# An antibody Fv against a DUF7662 domain: substitutions around an acidic helix

A glutamate on a target helix, met by both a histidine and an arginine from the antibody, was the most distinctive residue of this site. Other glutamates followed it along the helix, and strands, loops and a tyrosine-bearing patch completed the surface. The target was a DUF7662 domain-containing protein from the Terrabacteria group, possibly a single domain of it.

Target sequence: MYSGKYLPIYDYLRKVKTNEVTLSFGEIEEILKFTLPKSAYIHSAWWANDIKSHPQAKSWLQAGWKTKKIELRKTVTFEKTLAPLL

Starting antibody Fv: VH: QVQLQQSGPRLVRPSQTLSLTCAISGDSVSLPHARWSWIRQSPSRGLEWLGRTLLEPVPTNDYAVSVKSRITVNPDTSRNQFTLQLNSVTPEDTALYYCARSGPETTSPSPFYFEYWGQGTLVTVSS VL: QSALTQPASVSGSPGQSITISCTGTSSDVGARNYVNWYQQHPDKAPKVLLYEVSKRPSGVSSRFSGSKSGNTASLTISGLQAEDQADYHCSSFDFKIGFVFGGGTKLTVL

All structures and binding effects described here came from computation rather than experiment. Antibody residues carry the prefix HC (heavy chain) or LC (light chain) and are numbered sequentially along each chain; residues without a prefix belong to the target. Each mutant was made from, and compared with, the best design up to that point, called the parent.

## The acidic helix and its flanks

In the starting model, HC H33 hydrogen-bonded to E27, HC R35 formed salt bridges with E27 and E30, and HC R52 also paired with E30. On one flank, HC V58 rested against Y12, K15 and V16. On the other, LC R32 and LC F95 met E29 and the loop after the helix.

Mutant 1 combined HC V58L with LC F93I and was classified by prediction as strongly affinity-reducing. In the parent, HC V58 in CDR-H2 covered the Y12 patch, while LC F93 in CDR-L3 only grazed E30. The mutant could not be placed reliably on the target. The longer leucine may have crowded the patch, but the effects of the two substitutions could not be separated.

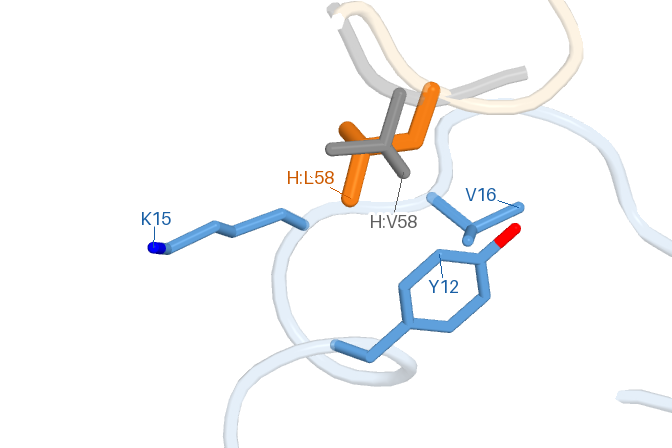
HC V58L beside Y12, K15 and V16, with the old side chain in gray, the new one in orange and target residues in blue. Here and below, any dashes link polar atoms that lie close in one sampled model; only those that persist from model to model count as bonds in the text.

Incorporating HC R35Y and LC F95R in mutant 2 was predicted to reduce affinity sharply. HC R35 in CDR-H1 had offered a positive charge to E27 and E30, and LC F95 in CDR-L3 had lain against E29, K33, F34 and T35. No dependable complex emerged. Either removing a charge from the glutamates or adding one beside K33 could have been responsible.

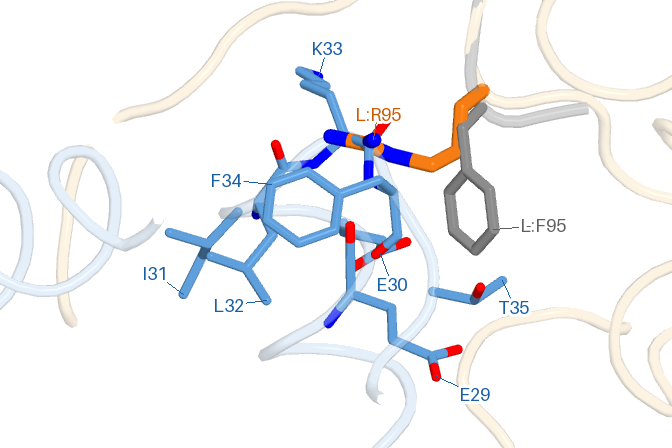
LC F95R, superimposed on the parent's pose, near target residues E29 through T35.

In mutant 3, HC R35T seemed to leave predicted affinity lower. Short, neutral threonine kept no steady contact where arginine had bridged E27 and E30. The antibody shifted, and LC R32 lost its hold on T35 and the backbone of L36. The arginine thus appeared to help position the whole Fv as well as to balance charge.

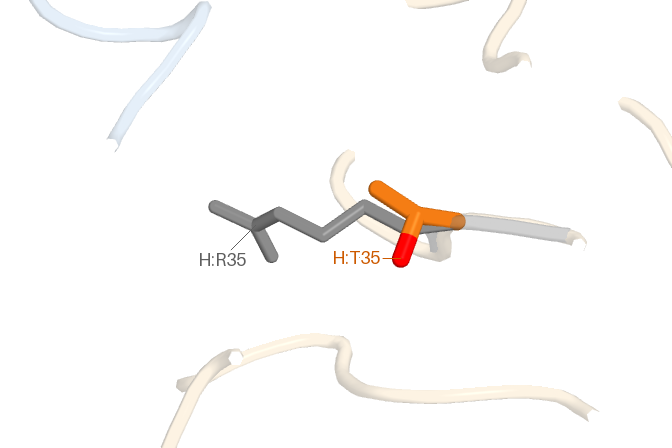
HC R35T, with the parent superimposed on the new pose and no target residue near enough to draw.

For HC V58A, mutant 4, the computed binding verdict was unfavorable. Alanine touched Y12, K15 and V16 just as valine had, so the contact partners alone did not explain the decline. With two fewer methyl groups, it probably filled the space less completely.

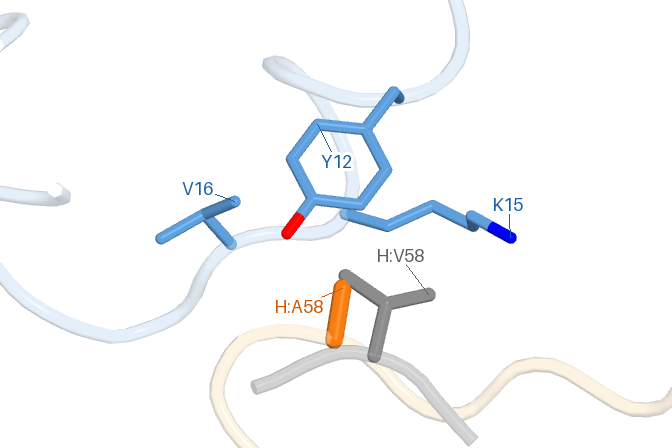
HC V58A beside Y12, K15 and V16.

Mutant 5 paired HC H33N with LC R32L, and its predicted class was strongly affinity-reducing. HC H33 in CDR-H1 had leaned on E27 and hydrogen-bonded to it. LC R32 in CDR-L1 had formed a salt bridge with E29, touched T35 and Y41, and hydrogen-bonded to the L36 backbone. Asparagine is smaller than histidine and leucine has no polar side-chain group, but with no trustworthy pose, neither could be singled out.

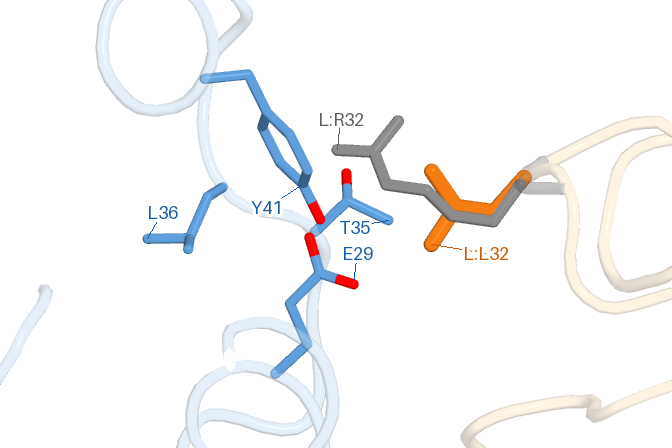
LC R32L, superimposed on the parent's pose, near E29, T35, L36 and Y41.

Introducing HC V58W in mutant 6 was expected to reduce affinity greatly. The model no longer settled on a binding arrangement. The indole ring was probably too large for the space valine had occupied against Y12, K15 and V16.

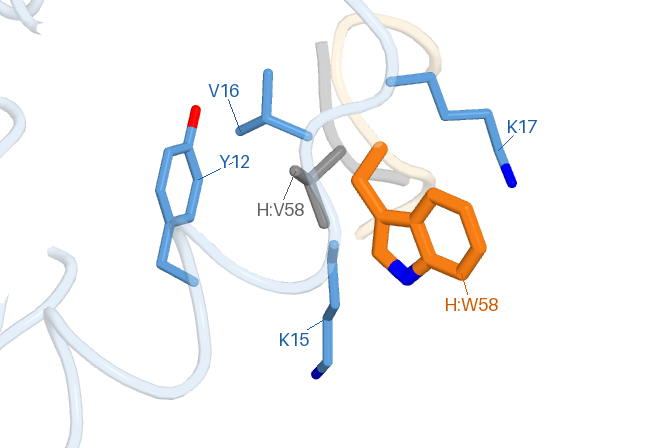
HC V58W, superimposed on the parent's pose, near Y12, K15, V16 and K17.

## The loop facing the light chain

LC F95L, mutant 7, appeared to leave modelled affinity higher. Leucine retained the ring's contacts with E29, K33, F34 and T35, although LC R32 gave up its hydrogen bond to the L36 backbone. No new contact accounted for the gain; a smaller aliphatic side chain may simply have fitted the loop more comfortably. This mutant became the parent.

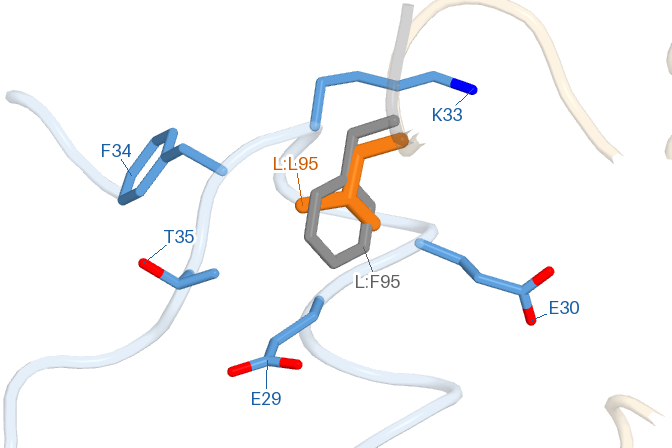
LC F95L beside E29, E30, K33, F34 and T35.

For LC R32A, mutant 8, the predicted verdict was about neutral. The salt bridge to E29 disappeared, alanine only brushed T35, and the framework residue HC D62 lost its salt bridge to K33. Surface ion pairs often gain little over the same charges solvated by water, which may explain the tolerance. The parent kept LC R32.

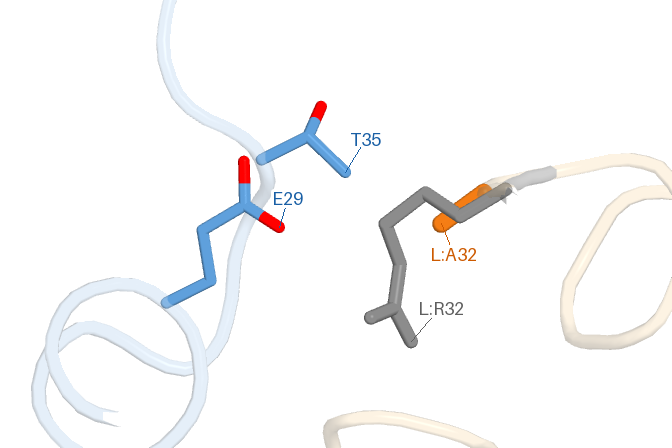
LC R32A beside E29 and T35.

## The strand around T22 and the Y12 patch

Mutant 9 carried HC T106L and was computed to be affinity-enhancing. Threonine at this CDR-H3 position had made no lasting contact, whereas leucine reached T22 on a target strand. The longer nonpolar side chain probably buried additional surface there. HC T106L was carried forward with LC F95L.

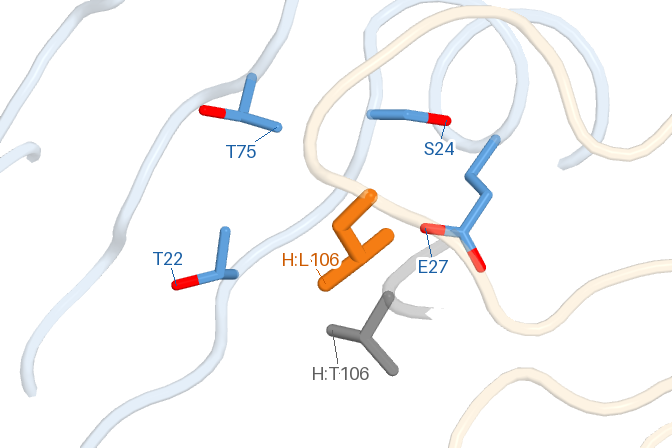
HC T106L near T22, S24, E27 and T75, with the parent superimposed on the new pose.

Incorporating HC L106W in mutant 10 was predicted to reduce affinity severely. The T22 contact vanished, tryptophan found no stable partner, and the antibody shifted. Together with the threonine result, this suggested that the position needed enough length to reach the strand but could not house a bulky ring system.

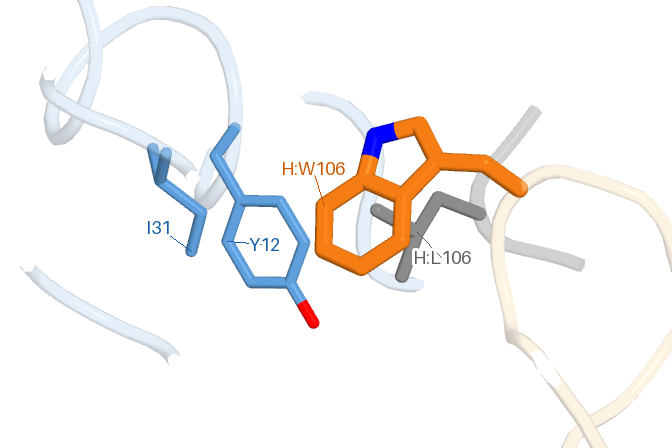
HC L106W near Y12 and I31, with the parent superimposed on the new pose.

In mutant 11, HC H33Y seemed to leave computed affinity far lower. Histidine had touched and hydrogen-bonded to E27; tyrosine instead lay against T22 and bonded to its backbone. The longer side chain apparently could not engage the glutamate, and a hydrogen bond elsewhere was a poor replacement.

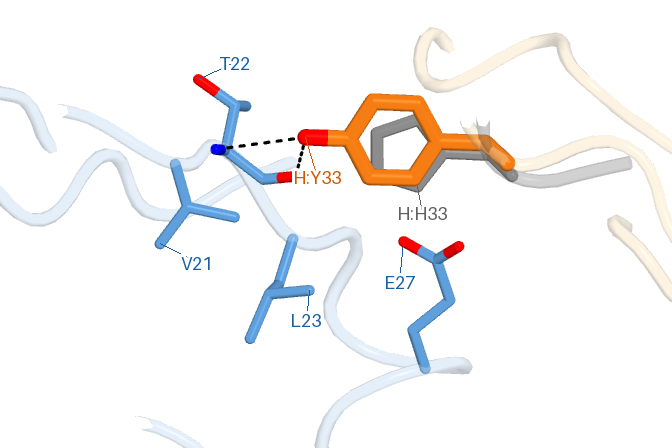
HC H33Y beside V21, T22, L23 and E27.

For HC V58Y, mutant 12, the modelled verdict was strongly unfavorable. Valine's fit against Y12, K15 and V16 gave way to an uncertain pose, as it had with tryptophan. Since alanine had also fared worse, though less so, the patch seemed to penalize excess bulk more heavily than a shortfall.

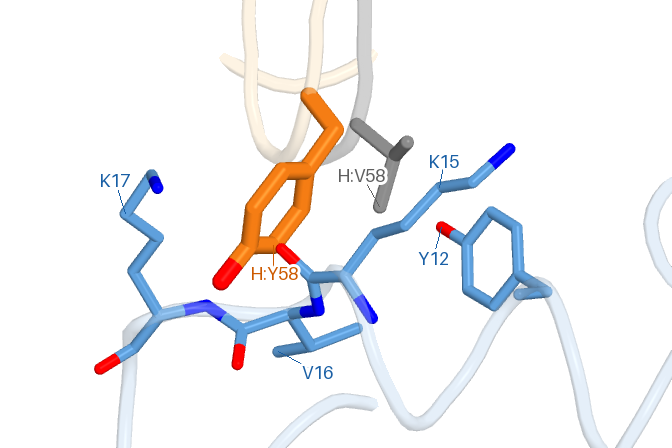
HC V58Y, superimposed on the parent's pose, near Y12, K15, V16 and K17.

## The helix face from G26 to E30

Mutant 13 combined HC P109S with HC P111I in CDR-H3, and its predicted class was affinity-enhancing. HC P111 had only skimmed S24, E27 and E30, while isoleucine settled against E27 and E30, plausibly on their methylene groups. HC F112 and LC F93 ceased to pack against E30. HC position 109 had no steady contact before or after, but replacing prolines can change a loop's shape, so neither substitution could take sole credit. Both entered the parent.

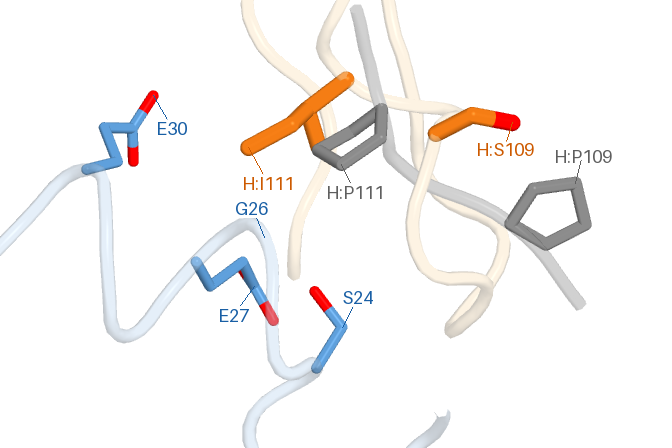
HC P111I and HC P109S, shown with S24, G26, E27 and E30.

Introducing HC F112G and LC L95F in mutant 14 was expected to reduce affinity greatly. Glycine lost the contact that HC F112 had made with G26. The restored LC F95 kept leucine's partners and, along with LC F93, touched E30. Meanwhile HC R35 lost its salt bridge to E30, and HC I111 came away from E27. A target glycine leaves room for a ring to lie close to the helix, so removing that ring was plausibly costly, although the mutant also reversed an earlier gain.

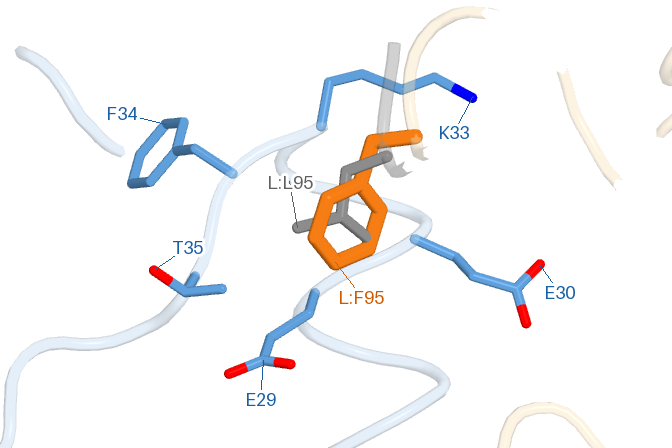
LC L95F beside E29, E30, K33, F34 and T35.

Together, HC I111K and LC R32Y in mutant 15 appeared to leave predicted affinity much lower. Lysine touched E27 but lost E30, and despite its charge formed a salt bridge with neither. Tyrosine kept only T35 among the partners of LC R32. HC H33 no longer packed against E27, nor LC L95 against K33. Renewed contacts of HC D62 with K33 and LC F93 with E30 evidently did not compensate, though the share of each substitution remained unknown.

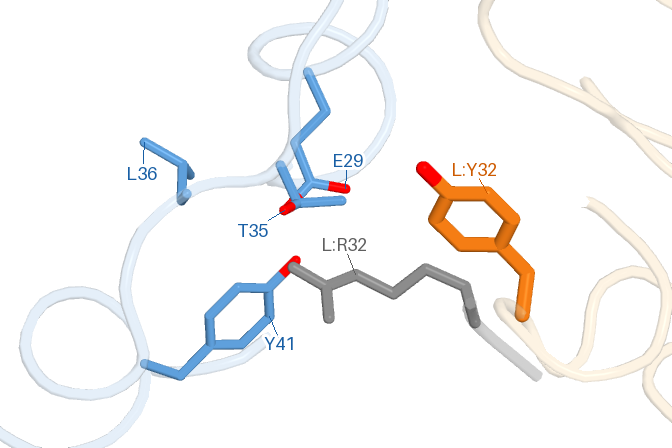
LC R32Y beside E29, T35, L36 and Y41.

For HC R52L with LC L95F, mutant 16, the computed verdict was strongly unfavorable. The CDR-H2 salt bridge from HC R52 to E30 was lost, and the antibody adopted a different pose, in which LC F95 met Y41 and made a backbone hydrogen bond to R73. Because LC F95 had been compatible with the original pose, loss of the arginine was the likelier cause, but it was not tested alone.

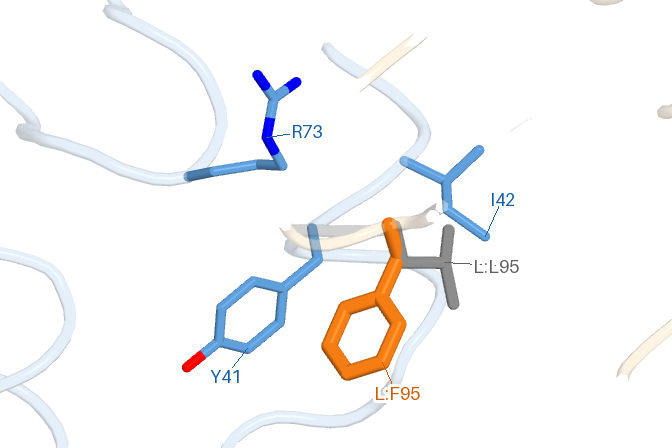
LC L95F near Y41, I42 and R73, with the parent superimposed on the new pose.

Mutant 17 carried HC R35L and was classified by prediction as strongly affinity-reducing. The salt bridges to E27 and E30 were gone, leucine found no steady partner, and the modelled antibody sat differently on the target. Neither polar threonine nor nonpolar leucine had replaced arginine, suggesting that its charge and reach anchored the helix. The parent was retained.

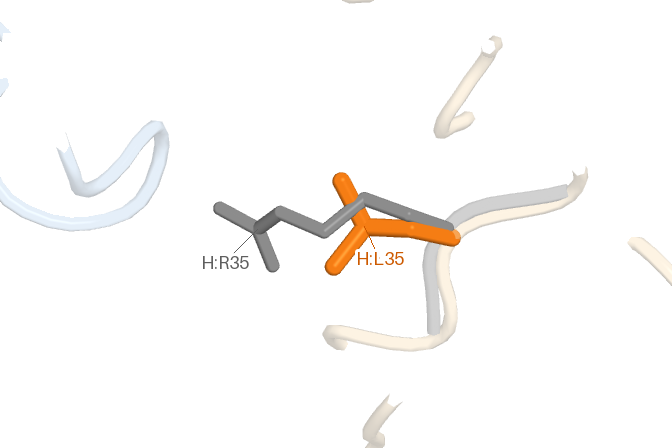
HC R35L, with the parent superimposed on the new pose and no target residue within drawing distance.

## The whole interface

The best design was mutant 13, which carried LC F95L, HC T106L, HC P109S and HC P111I. Its predicted binding was far better than that of the starting Fv, and its interface was modelled with confidence.

Final sequence: VH: QVQLQQSGPRLVRPSQTLSLTCAISGDSVSLPHARWSWIRQSPSRGLEWLGRTLLEPVPTNDYAVSVKSRITVNPDTSRNQFTLQLNSVTPEDTALYYCARSGPELTSSSIFYFEYWGQGTLVTVSS VL: QSALTQPASVSGSPGQSITISCTGTSSDVGARNYVNWYQQHPDKAPKVLLYEVSKRPSGVSSRFSGSKSGNTASLTISGLQAEDQADYHCSSFDLKIGFVFGGGTKLTVL

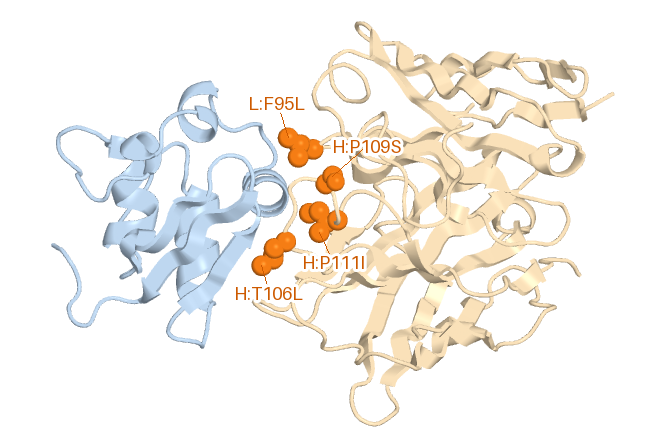
The final complex, with the target in pale blue, the antibody in pale orange and side chains that differ from the start as orange spheres.

The predictions favored a binder that met the acidic helix with long, positive side chains and a well-placed hydrogen bond: HC R35 across E27 and E30, HC H33 on E27 and, on less direct evidence, HC R52 on E30. The pairing of LC R32 with E29 appeared dispensable.

Around this core, they favored aliphatic side chains of moderate size: HC V58 on the Y12 patch, HC L106 on T22 and LC L95 along K33 to T35. HC I111 against the glutamates, accompanied by HC S109, and HC F112 over G26 also belonged to the preferred arrangement, although these positions were varied only in double mutants. The predictions argued against neutralizing HC R35, shrinking HC V58, or placing large aromatic side chains at HC positions 33, 58 and 106.